User: The target is a GAF domain-containing protein from Pseudomonadota, possibly just one domain of it.

Target sequence: MSRRALELFSEAADHVRSDFGPEKACRLVESALSDLIGFRLLTILRVEGTLVRRMHSSDPAGYSVGGTKDITADAWLRAMLDAGRPVVSETSEQVRERFPDHDAIFSLGCGAVLNVPVVSAGKTLGSLNLLHEAGQYSWEHALVARPFAMLLALAWTAR

Starting minibinder: SISDEDVEELVRESLERAKNAGPEDKIKISDEFMDKLGKDYPKADFFFGLMLSFDFDPEDADIFIDLIRAYVREHQ

Predicted starting complex, target first:
């Protein structure tokens, strides 16, 4: 295990112990995944009825906090949220096939997407999403990102 | 409810299955752990997820196994 991964793990465990709010959790997730995985854009969405709402954005000027997307109007989004499992889109071709907003993704210089559902007690509460240049994501990145989605679930269901 | 010994056995069996698994299979094992225990004990789910993502040495894993056991016992 790398020293950097151990340091980020210790920080995440400390946050779980100290009970922290949703905004702080989002900032930790962005900071940690910037170091561990890298991204050109990171967003965090929360399911609210038939909508997802963007609760966090690493580029709020381009992808504002509070923006919504209708789940019922996007079959791929609905299927991803219903399955509650990570999805890795490695190529621009996959991105084009999967995402209705692929032109916006391409305009960022991106061609790869990592979607990691935020799941609690078998229910999908939202999604952690990372965008990068084509070829930059693999299932190893999905594995690394999963505990941070779990951290978000803990922050949103506070106990 | 589940005993301390059953919790430890579940965690250790799951980690052993994951030892040489690729990342997709580790994610599946994590989902199975959620179904068996983590859905009722969300912090245990988080600690288990961390152990899978970072490939802890056996000595470090014992610390987190003890945390999972204590957390589950405290919340039964």
């Amino acid at each position: 295990m790398s020293r950097r991964a151990l340091e980020l793990f210790s920080e995440a465990a400390d946050h779980v112990r100290s009970d922290f709010g949703p905004e702080k959790a989002c900032r930790l997730v962005e900071s940690a995944l910037s170091d561990l995985i890298g991204f050109r854009l990171l967003t965090i969405l929360r399911v609210e009825g038939t909508l997802v709402r963007r609760m966090h954005s690493s580029d709020p000027a381009g992808y504002s906090v509070g923006g919504t997307k209708d789940i019922t109007a996007d079959a791929w989004l609905r299927a991803m949220l219903d399955a509650g499992r990570p999805v890795v889109s490695e190529t621009s071709e996959q991105v084009r096939e999967r995402f209705p907003d692929h032109d916006a993704i391409f305009s960022l210089g991106c061609g790869a997407v990592l979607n990691v559902p935020v799941v609690s007690a078998g229910k999908t509460l939202g999604s952690l999403n990372l965008l990068h240049e084509a070829g930059q994501y693999s299932w190893e990145h999905a594995l690394v990102a999963r505990p941070f989605a779990m951290l978000l679930a803990l922050a949103w269901t506070a106990r | 409810s589940i005993s301390d010994e059953d919790v430890e056995e579940l965690v250790r069996e799951s980690l052993e299955r994951a030892k040489n698994a690729g990342p997709e299979d580790k994610i599946k094992i994590s989902d199975e752990f959620m179904d068996k225990l983590g859905k009722d004990y969300p912090k245990a789910d988080f600690f288990f997820g961390l152990m899978l993502s970072f490939d802890f040495d056996p000595e470090d894993a014992d610390i987190f196994i003890d945390l999972i056991r204590a957390y589950v016992r405290e919340h039964q």

All structures and changes in binding here are computed predictions, not measurements.

What happens with P42R and L50I in the binder's third helix?

Expert: P42 grazes the target's L154, while L50 packs against its F9 and P147. Predicted binding is greatly reduced, and the starting design remains the baseline. No reliable pose emerges. Losing proline's rigidity or adding a branch near the helix backbone could each disturb the fit.

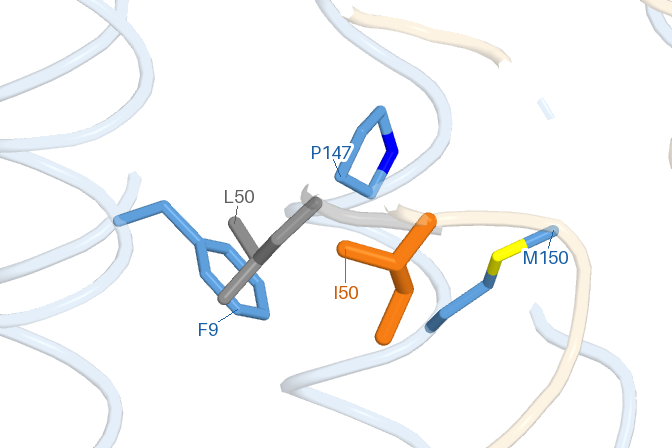
L50I near target F9, P147 and M150, with the old side chain gray, the new one orange and target residues blue. Throughout, dashed lines are the polar contacts of just the one model drawn; the text counts only contacts that most of the models share.

User: What about D45A with L67E?

Expert: D45 brushes target M150, and L67, in the fourth helix, has no stable contact. Predicted binding improves, making this variant the baseline. A45 still only brushes M150, but E67 packs against target R17 and forms a salt bridge with it. That charge pairing plausibly helps, though removing an acid beside a hydrophobic methionine may contribute too.

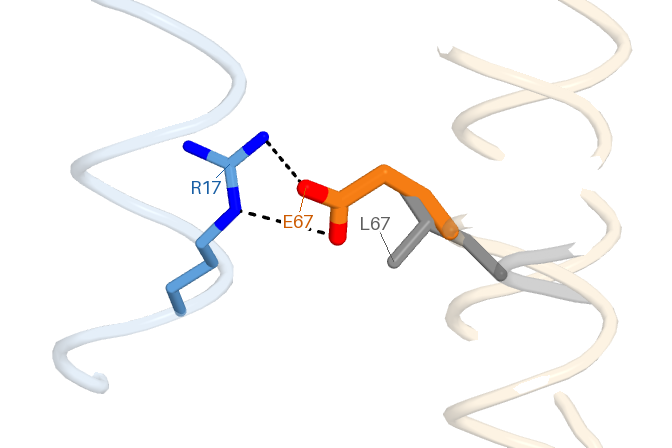
L67E beside target R17.

User: How do E24I and P42Q fare?

Expert: E24, in the second helix, rests on target W139, and P42 now packs against target L154. Predicted binding is sharply reduced, so the baseline stands. Both contacts survive, and Q42 adds a hydrogen bond to the backbone of target V119, while binder F54 loses target V144. These contacts do not explain so large a decline.

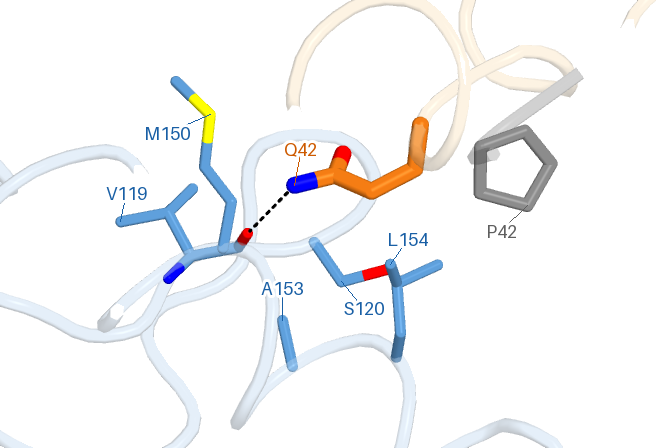
P42Q with target V119, M150 and L154.

User: And K39G with E67D?

Expert: K39, in the second helix, lies against target A121, and E67 pairs with target R17. The variant is dropped, with much reduced predicted binding. G39 makes no lasting contact, and the shorter D67 keeps the salt bridge but not the packing. Binder K43 also loses its hydrogen bond to the backbone of target V16. Shorter reach and glycine's tendency to loosen helices are both possible causes.

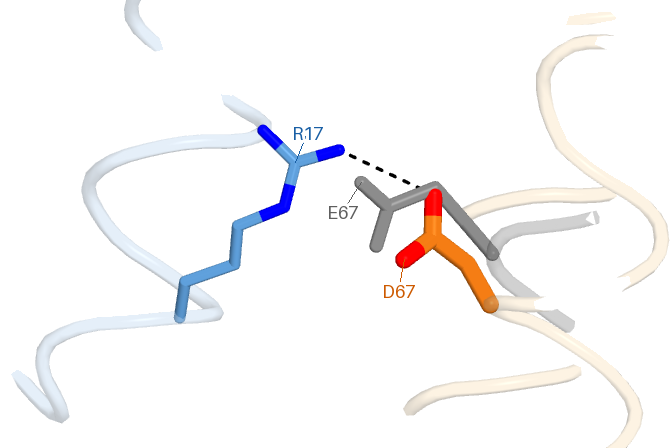
E67D beside target R17.

User: What do M34F and S53F do?

Expert: M34, in the second helix, packs against target M150. S53, in the third, touches target P147 and hydrogen-bonds to the backbone of target L143. Together they greatly reduce predicted binding, and neither is kept. F34 meets target V119 and R146, while F53 meets target V144 and cannot make serine's hydrogen bond. Binder P23 and E24 lose target W139, suggesting that the added bulk displaces the second helix.

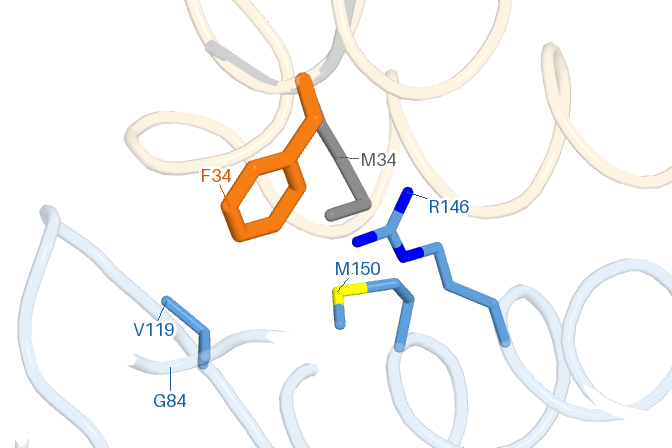
M34F with target V119, R146 and M150, the old binder overlaid on the new pose.

User: What about F46A and E67L?

Expert: F46, in the third helix, nestles among target A12, A13, V16, P147, M150, L151 and L154, and E67 holds target R17. Predicted binding is heavily reduced, leaving the baseline in place. The binder shifts, A46 touches only target F9 and M150, and L67 loses R17. Alanine probably leaves the hydrophobic pocket underfilled, but the salt bridge disappears too, so the costs cannot be separated.

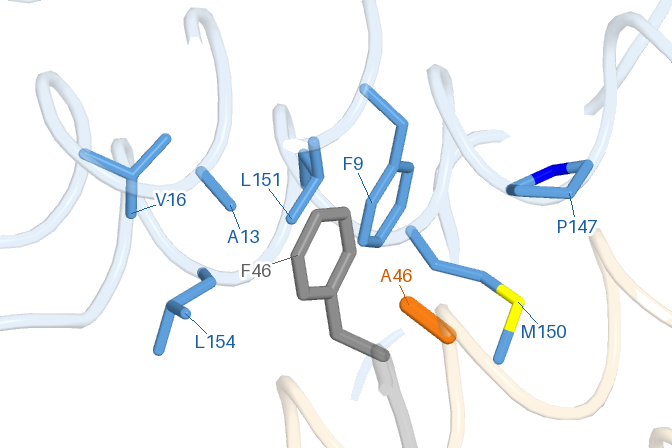
F46A with target F9, A13, V16, P147, M150, L151 and L154.

User: How about F54M and D55E, in the loop after the third helix?

Expert: F54 covers target M1, A5, F9, L36 and V144, whereas D55 just skims M1. The pair is discarded because predicted binding is far reduced. Without a dependable pose, the new contacts are unknown. Flexible methionine may be a poor replacement for a flat ring on this broad, mostly hydrophobic patch.

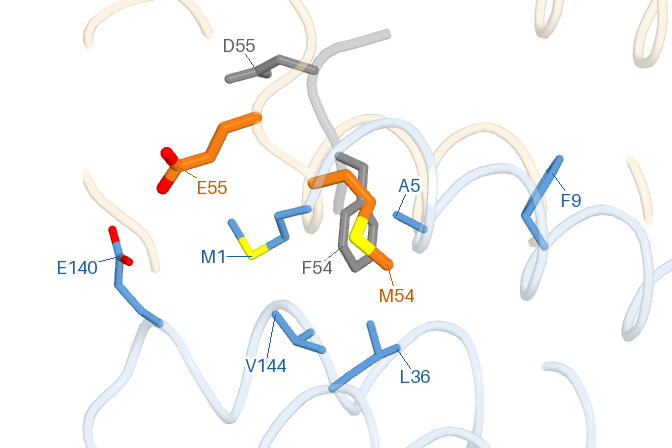
F54M and D55E near target M1, A5, F9, L36 and V144.

User: What if S53F is paired with A45L?

Expert: S53 bonds to the backbone of target L143 and touches P147, while A45 sits lightly against target M150. Predicted binding is greatly reduced, and the baseline holds. This variant also lacks a trustworthy pose. Both variants containing F53 fare badly, which suggests little room there, although neither tests it alone.

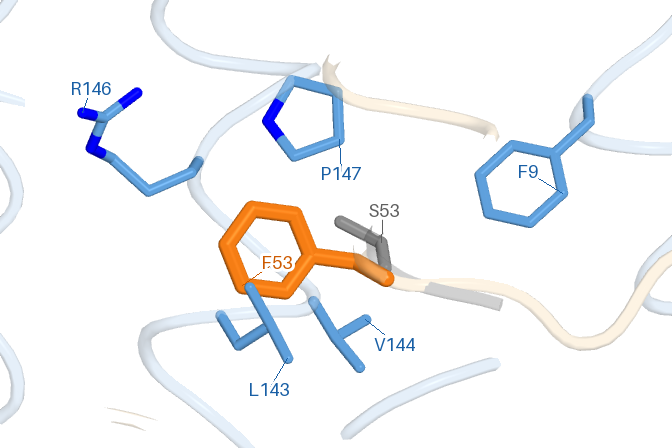
S53F near target L143, V144 and P147, with the variant overlaid on the earlier design's pose.

User: What comes of A45M, F54T and E67D?

Expert: A45 grazes target M150, F54 covers the patch around target A5 and F9, and E67 pairs with target R17. A large reduction in predicted binding rules the variant out. None of the new residues holds a contact, and binder K43 loses its hydrogen bond. Small, polar threonine probably cannot replace the ring, and the loss of the salt bridge may add to the cost.

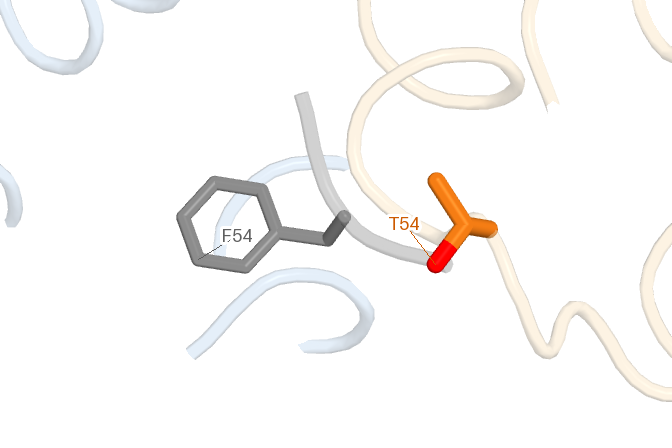
F54T, with the old binder overlaid on the new pose and no target residue near enough to draw.

User: And K43A with F56Y?

Expert: K43, in the third helix, packs against target V16 and L154, hydrogen-bonds to the V16 backbone and forms a salt bridge with target D19. F56, in the loop, rests on target L6 and F9. Predicted binding is reduced, though less severely, and the baseline stays. A43 merely brushes V16 and L154, and Y56 has no persistent contact. Lysine seems useful for both its greasy stem and its charged tip, while tyrosine's hydroxyl may suit the nonpolar patch poorly.

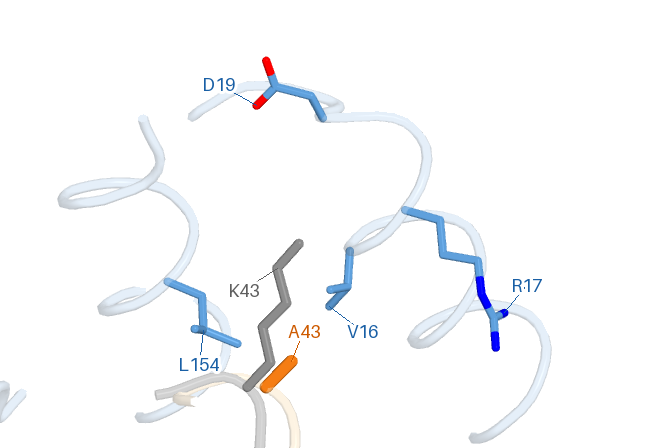
K43A with target V16, R17, D19 and L154.

User: What happens with F46I, F47Y and G49I, all in the third helix?

Expert: F46 fills the pocket between target V16 and M150, F47 packs against target A13, and G49 lies lightly against target P147 and M150. Predicted binding is strongly reduced, so none is carried forward. The pose moves: I46 reaches only target F9 and M150, Y47 loses contact, and I49 presses on target R146, P147 and M150. Bulk at 49 may push the helix away, while isoleucine, like alanine, appears unable to fill the pocket at 46.

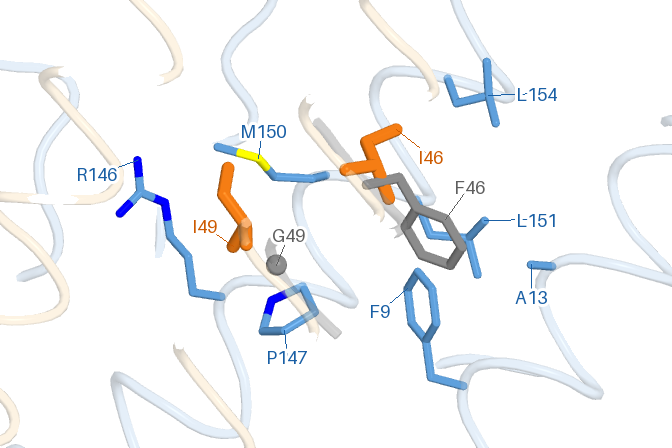
F46I and G49I with target F9, R146, P147, M150 and L154.

User: How do I27W, L50Q and L52I turn out?

Expert: I27, in the second helix, sits among target P86, W139, A142, L143 and R146. L50 packs against target F9 and P147, and L52 skims L143. The baseline survives, as predicted binding is much reduced. W27 loses A142 and L143, I52 makes no stable contact, and Q50 keeps leucine's partners while adding target L6. Tryptophan may be too large to settle in, and glutamine brings a polar amide to a hydrophobic surface.

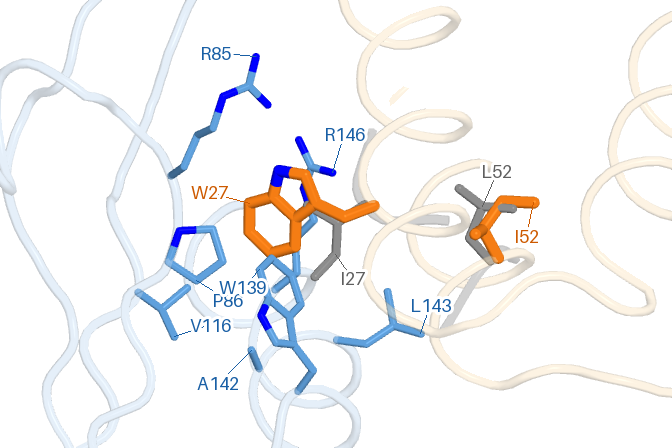
I27W and L52I with target P86, W139, A142, L143 and R146.

User: What about S30N and M34T in the second helix?

Expert: S30 lightly touches target R146 and M150, and M34 packs against M150. Predicted binding is improved, and both substitutions join the baseline. N30 keeps the same light contacts, T34 has no steady partner, and binder S53 gains target F9. The contacts offer no clear explanation. A smaller residue at 34 might let the binder settle, consistent with the poor variant containing F34.

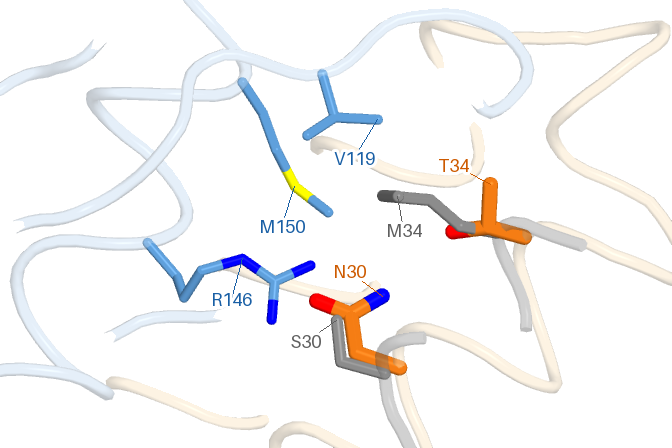
S30N and M34T near target V119, R146 and M150.

User: And E9A, D40N and L50F?

Expert: Binder E9 and D40, in the first and second helices, have no lasting target contacts, while L50 packs against target F9, A13 and P147. Predicted binding is steeply reduced, and the variant is set aside. A9 and N40 stay off the interface, and F50 trades A13 for target L8. Binder F46 loses A13, and binder S53 and F54 lose F9, so the rigid ring may disrupt its neighbors' packing.

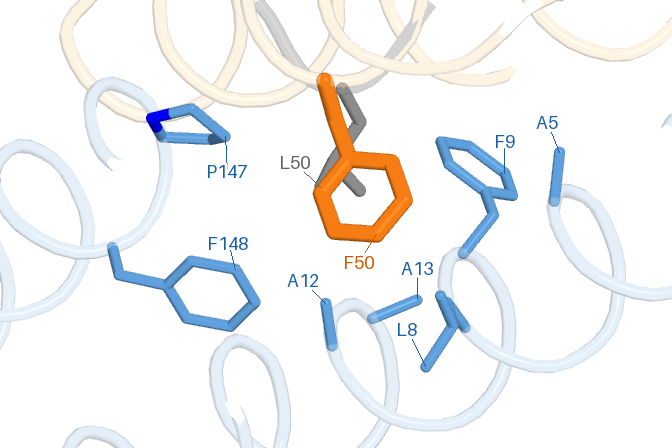
L50F with target L8, F9, A13 and P147.

User: What is the effect of A45I with L52V?

Expert: A45 only grazes target M150, as L52 does target L143. Even so, predicted binding is greatly reduced, and neither is retained. I45 still grazes M150 and V52 loses contact. Elsewhere, binder K43 loses its hydrogen bond, F46 loses target A13 and S53 loses target F9. Both new residues branch near the backbone, which helices tolerate poorly, so the third helix may sit less well.

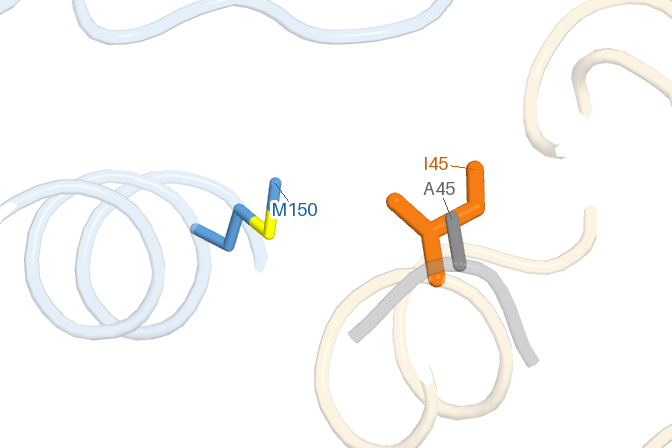
A45I beside target M150.

User: How about E24K, L50M and I63K?

Expert: E24 rests on target W139, L50 packs against target F9, A13 and P147, and I63, in the fourth helix, has no stable target contact. This combination improves predicted binding and becomes the baseline. K24 stays on W139, M50 keeps F9 and A13 but not P147, and K63 has no steady partner. Unbranched, nonpolar methionine may adapt better than isoleucine, glutamine or phenylalanine, and lysine could favor target E140 nearby. No variant isolates any of these effects.

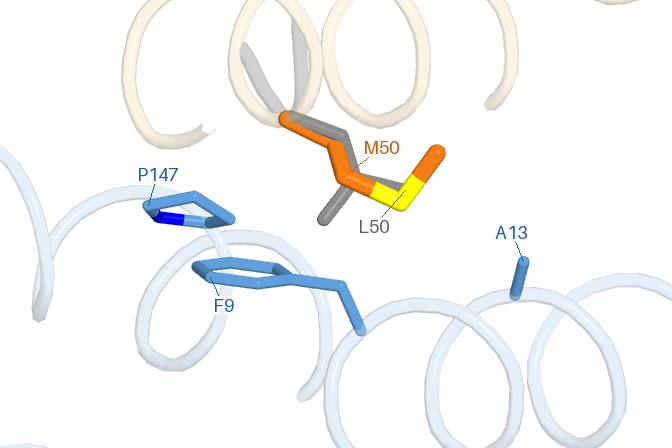
L50M with target F9, A13 and P147.

User: Which design is best overall?

Expert: The one carrying E24K, S30N, M34T, D45A, L50M, I63K and L67E. Its modelled interface is confident, and predicted binding is greatly improved over the start.

Final sequence: SISDEDVEELVRESLERAKNAGPKDKIKINDEFTDKLGKDYPKAAFFFGMMLSFDFDPEDADKFIDEIRAYVREHQ

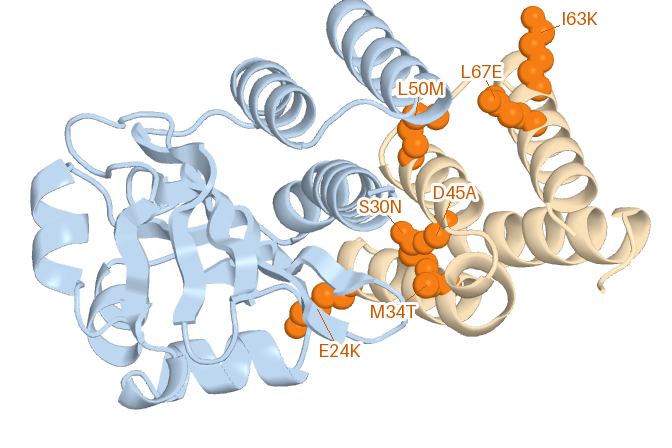
The final complex, with the target pale blue, the binder pale orange and side chains that differ from the start as orange spheres.

User: What does this target want from a binder?

Expert: The predictions favor a hydrophobic center with charged edges, though substitutions always come in groups, so individual preferences are inferences.

In the center, they favor phenylalanine at binder 46, in the pocket around target V16, M150 and L154, and flexible methionine at 50, against target F9 and A13. Phenylalanines at 47, 54 and 56 extend this coverage along the target helix from A5 to V16. Compact I27 and P23 cover target W139 and L143, and small S53 hydrogen-bonds to the L143 backbone.

At the edges, they favor binder K43 pairing with target D19, E67 with target R17, and D31 with target R146. Binder P42 against target L154 and K39 against target A121 appear worth keeping.

They disfavor shrinking the rings at 46 or 54, shortening the charged side chains at 43 or 67, adding bulk at 27, 34, 45, 49 or 53, and placing isoleucine or valine at the tested positions in the third helix.